Changing a minibinder against an actinomycete carrier domain, round by round

The starting design was an 89-residue minibinder that lay with its third and fourth helices against a carrier domain-containing protein from Actinomycetes.

Target sequence: MPDATLTAELKDYLESEALIRFGEEITEDTDLFKAGVLDSFGYIALMNHLHERYGVELGEELLDSVRVSLRAIVELVEASAVPSAAHGEDGR

Starting design: RRRFNREEFKRDARELIEILKELFGEDGDGIVFAFEEELIENEDDERVERFARQFLDYLKRAVKRRRSESFKRFIKRILEDFLEEVMNR

In silico complex, binder last:
Amino acid sequence: MPDATLTAELKDYLESEALIRFGEEITEDTDLFKAGVLDSFGYIALMNHLHERYGVELGEELLDSVRVSLRAIVELVEASAVPSAAHGEDGR
Amino acid sequence: RRRFNREEFKRDARELIEILKELFGEDGDGIVFAFEEELIENEDDERVERFARQFLDYLKRAVKRRRSESFKRFIKRILEDFLEEVMNR
């Protein structure tokens, strides 16, 4: 359940792939497609990256996102990779 | 860096178009045809070659489990965005 690790890894990937830096202008809630950080080329590369690194296959779920942001992507990956997270919350 | 990817690109493009034709059937003839033409017209573009290969990798996995109208809309949007980006380069 290391959200911080997944977020940090995806942040590093996006900074490297899109040649950007997260900070004041581009945040975890910035719409990456609207901001021009991701285009269709980067989008497909991201889908394959998520599969290779996390075993997660995203698709039309992204159509339902209000903004395609780092936070939204992390949430979708977590929802797909850890389907039983709700069962373990007793100790958490 | 300087790789001869022409044969691989042609092979990937052909397979990609076949998958898209099966996914959309007759409903996708226009968008799939336009996509194919842009792949051919941009065969010297490493970015386009990489896109075609990556899209093929994704679709080969995704279409095994996804065939819904929602998925088709998702793929169609990717195609439309690609076409707009290539035409505006």

Structures and outcomes here were all computed, so each verdict reflects a predicted interface and no affinity was measured.

On binder helix 3, Phe51 and Phe55 covered target Ile44, Tyr58 lay against target Met47 and Glu57, and Arg47 and Arg61 formed salt bridges to target Asp39 and Glu57, respectively. Arg66, in the following loop, paired with target Glu60 and Glu61. On helix 4, Phe74 rested on target Tyr43 and Leu63, Phe82 on target Phe41, and Glu85 beside target Asp39. Each round was compared with the incumbent, the best design up to then.

Round 1 changed glutamate 85 to leucine and valine 86 to leucine. Predicted affinity stayed about the same. Leu85 still touched target Asp39 without the like charge, but gave up the glutamate's hydrogen bonds to target Ser40 and its packing on target Phe41. Leu86 made no lasting contact. Relief from repulsion may have been offset by the lost bonds.

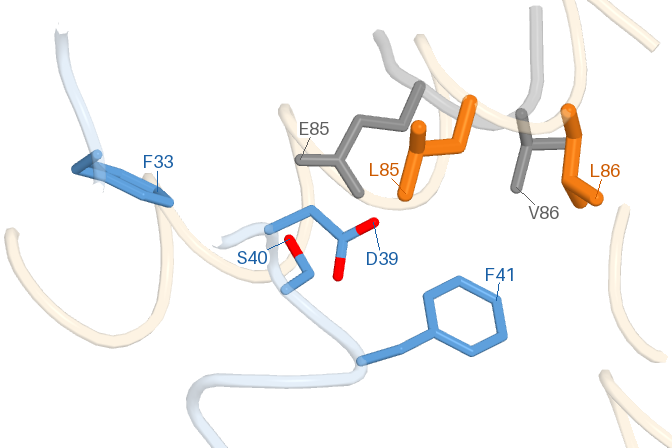
Glutamate 85 to leucine and valine 86 to leucine near target Asp39, Ser40 and Phe41, with old side chains gray, new ones orange and target residues blue. Throughout, dashed lines are the polar contacts of just the one model drawn; some don't hold up in repeat predictions, and the text doesn't count them.

Round 2 changed phenylalanine 51 to isoleucine and serine 70 to aspartate, and predicted affinity decreased. The ring had spanned target Ser40, Phe41 and Ile44, whereas isoleucine reached only Phe41. Asp70 lost the serine's faint contact with target Glu60. The binder also shifted, and its Arg47 let go of the target. Thinner hydrophobic coverage or an added acid near an acidic surface could have been responsible.

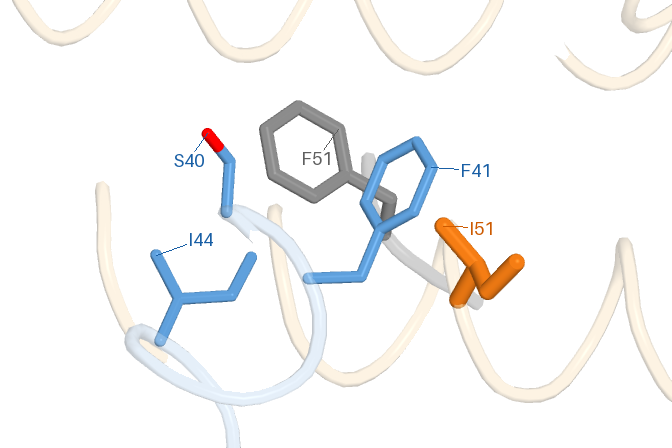
Phenylalanine 51 to isoleucine, with target Ser40, Phe41 and Ile44.

In round 3, phenylalanine 55 went to isoleucine and tyrosine 58 to glutamate. Predicted affinity decreased sharply, and the binder could not be placed reliably. Phe55 had covered target Ile44, while Tyr58 had lain on target Met47 and Glu57 and hydrogen-bonded to the backbone of target Leu58. Removing both rings and putting an acid near Glu57 plausibly undid the middle of the interface.

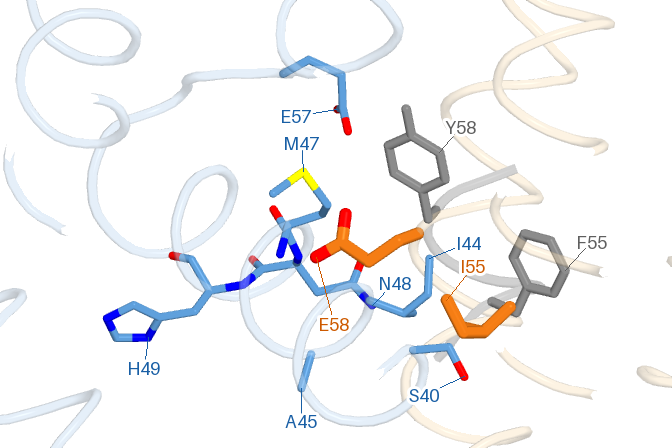
Tyrosine 58 to glutamate and phenylalanine 55 to isoleucine, laid onto the earlier pose, with target residues including Ile44, Met47 and Glu57.

Round 4 took arginine 65 to lysine and glutamate 85 to lysine, with no real change in predicted affinity. Neither residue at 65 held onto the target. Lys85 only grazed target Asp39 and Phe41, while binder Asp81 took over the hydrogen bonding to target Ser40. A positive charge at 85 brought no evident benefit here.

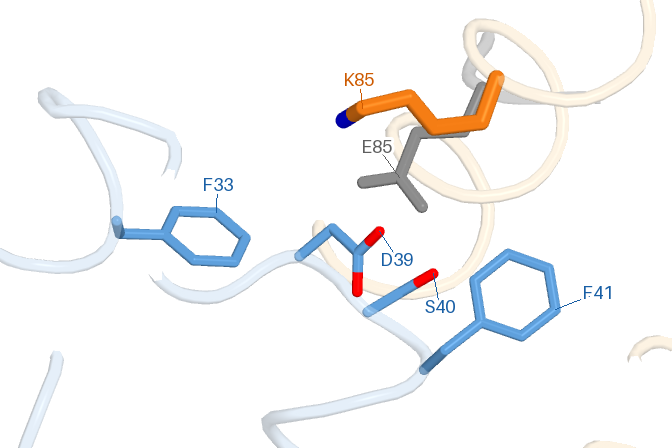
Glutamate 85 to lysine, with target Phe33, Asp39, Ser40 and Phe41.

Round 5 changed phenylalanine 74 to lysine and phenylalanine 82 to leucine. There was a large decrease in predicted affinity, and no dependable binding arrangement emerged. The rings had covered separate spots, Phe74 around target Tyr43 and Leu63, and Phe82 at target Phe41. Burying a charge at the first or shrinking the contact at the second could each have been costly.

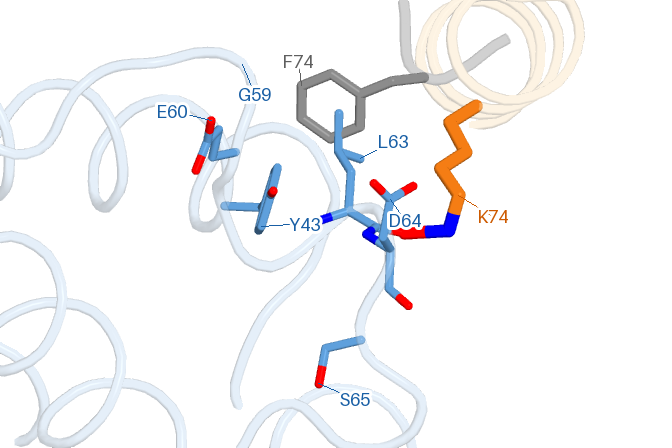
Phenylalanine 74 to lysine, with target residues including Tyr43, Glu60 and Leu63.

Round 6, aspartate 81 to glutamate with arginine 89 to glutamine, left predicted affinity essentially level. The longer Glu81 reached target Phe33, where aspartate had only brushed target Ser40, but this apparently added little. Binder position 89 stayed clear of the target.

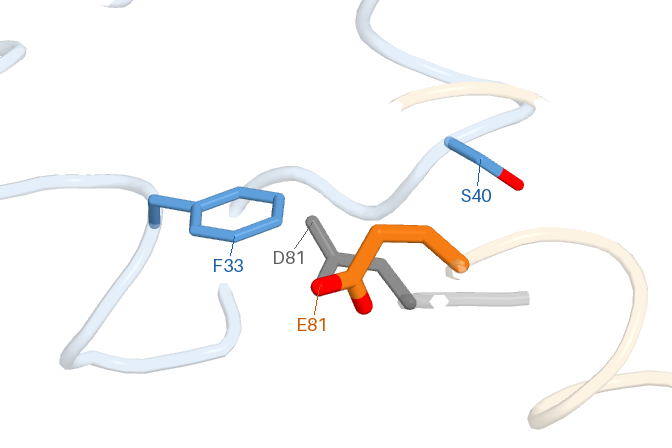
Aspartate 81 to glutamate, with target Phe33 and Ser40.

Round 7 changed arginine 47 to histidine and arginine 65 to histidine. Predicted affinity decreased. The shorter, mostly neutral His47 kept neither the salt bridge to target Asp39 nor the packing on target Phe41, and His65 merely skimmed target Leu58. Position 47 seemed the likelier cause, since it had more to lose.

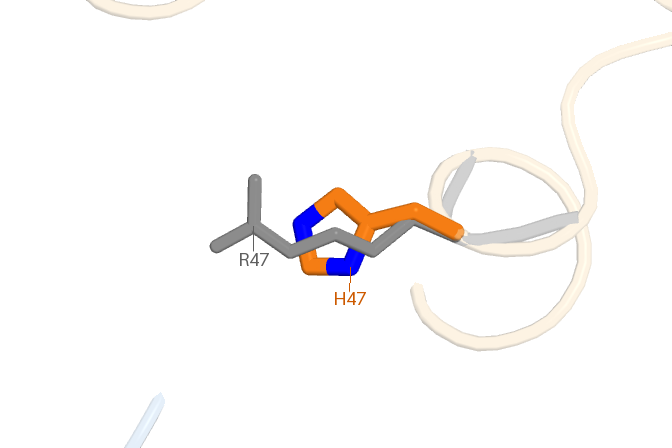
Arginine 47 to histidine, with the old binder laid onto the new pose and no target residue near enough to draw.

For round 8, glutamine 54 became phenylalanine and aspartate 81 became threonine. Predicted affinity hardly moved. Phe54 kept its contacts with target Ala45 and Asn48 and added target Phe41, while Thr81 settled against target Phe33 and Ser40. However, binder Arg47 and Phe82 came off Phe41, so the new packing seemed mainly to replace the old.

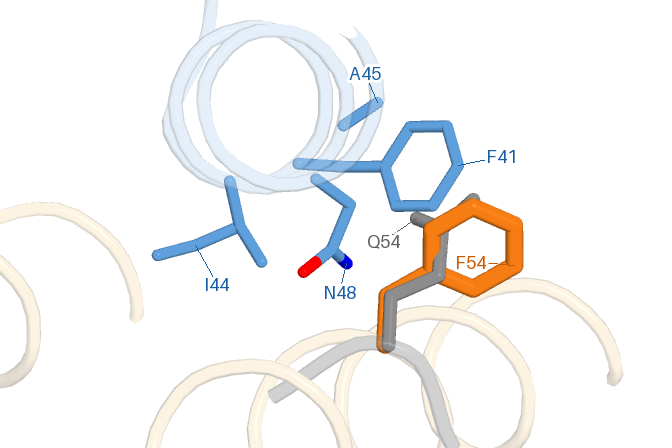
Glutamine 54 to phenylalanine, with target Phe41, Ile44, Ala45 and Asn48.

Round 9 changed arginine 61 to lysine and arginine 66 to phenylalanine. Predicted affinity decreased steeply, leaving no trustworthy model of the complex. Arg61 had bonded to target Asn48, His51 and Glu57, and Arg66 to target Glu60, Glu61 and the backbone of Glu57. Lysine offers fewer hydrogen bonds than arginine and phenylalanine has no charge, so this polar network probably gave way.

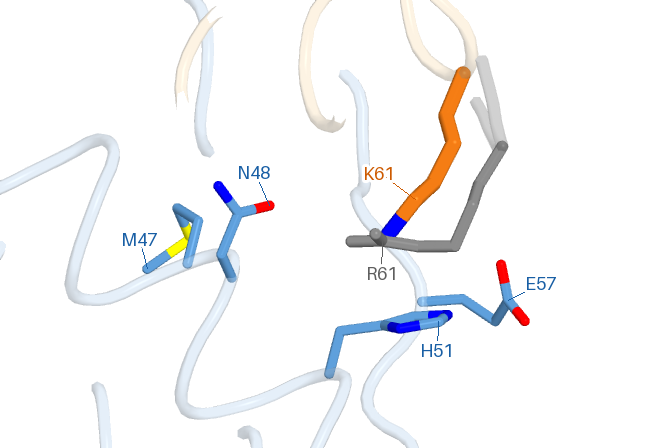
Arginine 61 to lysine, with target Met47, Asn48, His51 and Glu57.

Round 10 paired arginine 61 to lysine with phenylalanine 74 to leucine, and the result was a decrease in predicted affinity. Lys61 only leaned on target His51, with no salt bridge despite its charge. Leu74 held target Tyr43 and Leu63 but lost target Gly59 and Glu60. Binder Tyr58 also lost its hold on target Glu57 and Leu58, suggesting the disturbance spread beyond the changed residues.

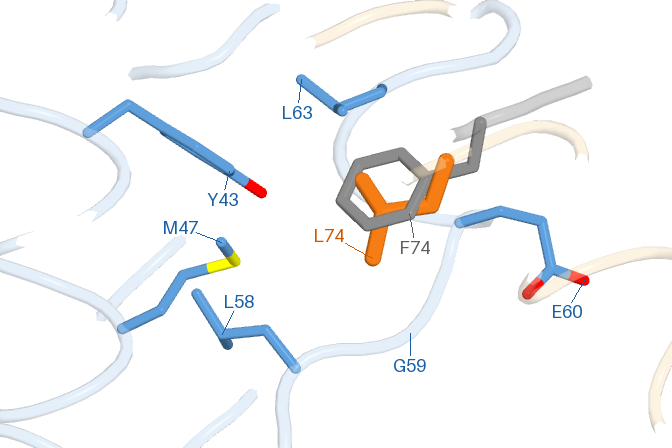
Phenylalanine 74 to leucine, with target residues including Tyr43, Gly59, Glu60 and Leu63.

In round 11, phenylalanine 74 went to isoleucine and phenylalanine 82 to methionine. Predicted affinity decreased by a wide margin. Ile74 kept target Glu60 and Leu63 but not Tyr43 or Gly59, and Met82 still touched target Phe41. Binder Tyr58 and Arg66 lost their hydrogen bonds to the target backbone. As in round 5, both rings went together, so the cost could not be assigned to either.

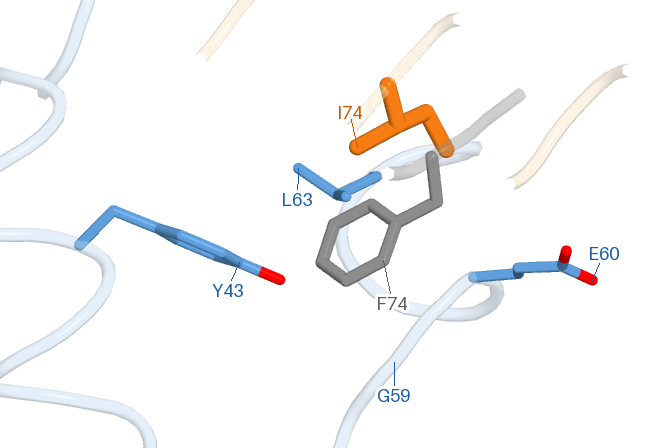
Phenylalanine 74 to isoleucine, with target Tyr43, Gly59, Glu60 and Leu63.

Round 12 changed arginine 77 to phenylalanine and glutamate 85 to arginine. Predicted affinity increased, and this design became the incumbent. Arg77 had scarcely reached target Leu63, whereas Phe77 packed against both Leu63 and target Phe33. Arg85 lay on target Asp39 with the repulsion gone, and binder Asp81 hydrogen-bonded to target Ser40. Round 4 had produced a similar rearrangement without a gain, which pointed toward the new hydrophobic contact, though neither change was tested alone.

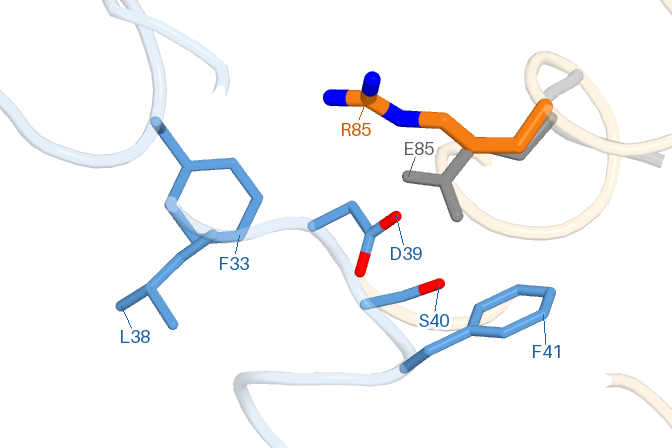
Glutamate 85 to arginine, with target residues including Asp39, Ser40 and Phe41.

Round 13 changed phenylalanine 74 to threonine and aspartate 81 to asparagine. An increase in predicted affinity followed, and both changes were carried forward. Asn81 kept the hydrogen bonds to target Ser40 and added contact with target Asp39, which a neutral amide should tolerate better than an acid. Thr74 touched only target Glu60 and Leu63, much as Ile74 had, so its contacts did not explain the gain. Unlike the earlier replacements at 74, it came with Phe77 present and both Arg61 and Phe82 intact, which may have made the ring dispensable.

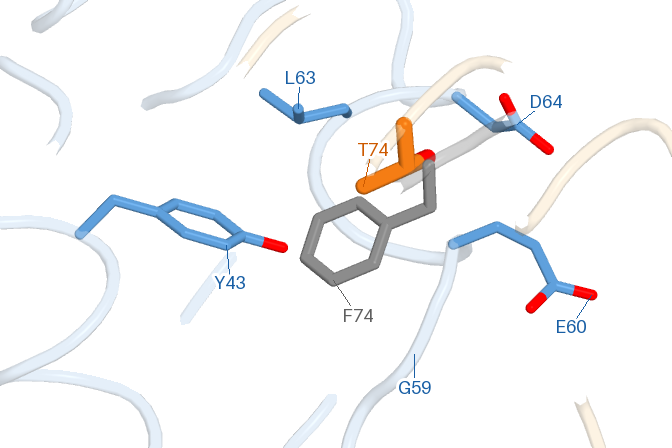
Phenylalanine 74 to threonine, with target residues including Tyr43, Glu60 and Leu63.

Round 14 took asparagine 5 to serine and glutamate 41 to arginine. Predicted affinity increased, making this the incumbent. Neither binder position, in an early loop and helix 2, contacted the target before or after. Binder Arg66 took over from Arg65 at target Gly59 and Glu60 and regained its salt bridge to target Glu61. A more positive binder might suit this acidic target, but no direct contact accounted for the result.

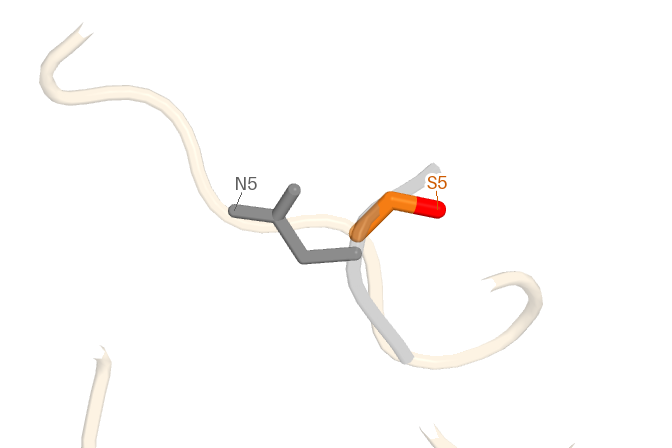
Asparagine 5 to serine, with no target residue close enough to show.

Round 15 changed arginine 61 to lysine and serine 70 to methionine, and predicted affinity decreased substantially. Lys61 touched target His51 and Leu58 but lost the bonds to target Asn48 and Glu57. Ser70 had by then been resting on target Glu60 and hydrogen-bonding to target Asp64, and methionine traded these for contact with target Leu63. Nonpolar packing apparently could not replace the polar bonds.

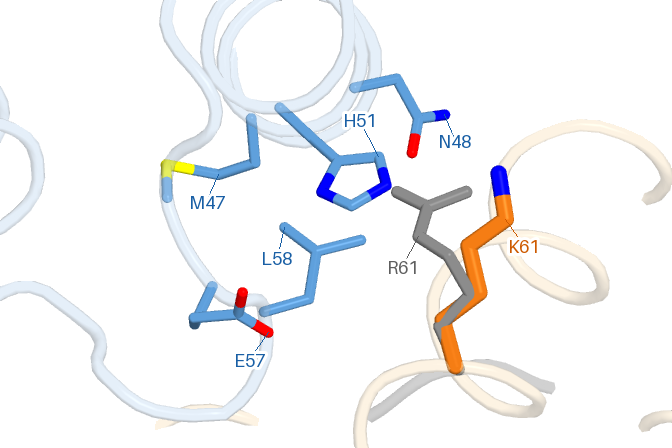
Arginine 61 to lysine, with target residues including Asn48, His51, Glu57 and Leu58.

In round 16, arginine 47 became glutamine and serine 68 became threonine. The decrease in predicted affinity was large. Gln47 packed on target Phe41 as the arginine had, and Thr68 lost only a glancing contact with target Glu60. Binder Tyr58 and Arg61 both lost their packing on target Glu57, and Tyr58 its bond to target Leu58. The small local differences did not explain so big a drop.

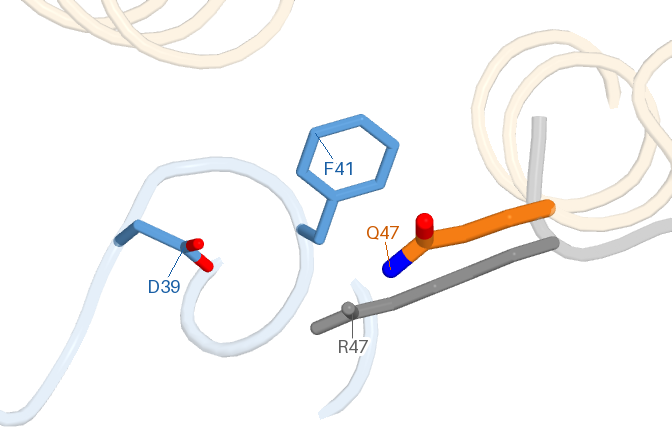
Arginine 47 to glutamine, with target Asp39 and Phe41.

The best design overall came from round 14 and carried Ser5, Arg41, Thr74, Phe77, Asn81 and Arg85. Its interface was confidently modelled, with Arg85 now forming a salt bridge to target Asp39, and its predicted affinity was far above the start.

Final design: RRRFSREEFKRDARELIEILKELFGEDGDGIVFAFEEELIRNEDDERVERFARQFLDYLKRAVKRRRSESFKRTIKFILENFLERVMNR

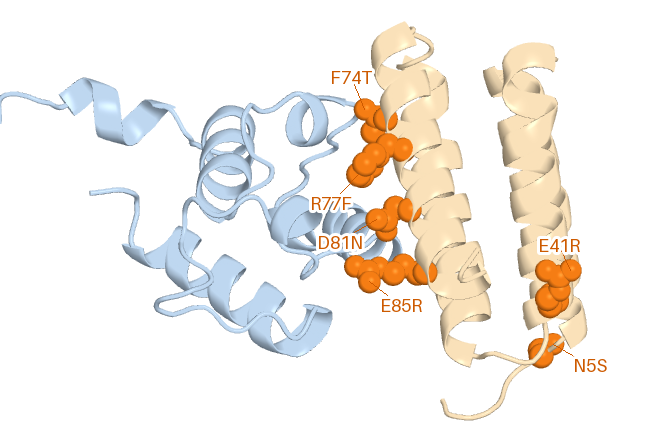
The whole final complex, with the target pale blue, the binder pale orange and side chains that differ from the start as orange spheres.

Although changes always came in pairs, the predictions favored a recognizable pattern. The hydrophobic face wanted aromatic cover: binder Phe51, Phe55 and Phe82 over target Phe41 and Ile44, and Phe77 against target Phe33 and Leu63. Binder Tyr58 appeared central, since its packing on target Glu57 disappeared in every weaker-predicted variant that could be placed. The acidic edges favored arginine, at binder position 61 for target Glu57, at 66 for target Glu60 and Glu61, and at 85 for target Asp39. Small polar residues suited the rest, with Ser70 by target Asp64, Asn81 by target Ser40, and Thr74 accepted in that company.

The predictions argued against lysine at 61, replacing Arg47, shrinking the rings at 51, 55 or 82, and putting acids at 58 or 70. They also favored checking that any new contact leaves the existing ones in place, especially those around target Glu57.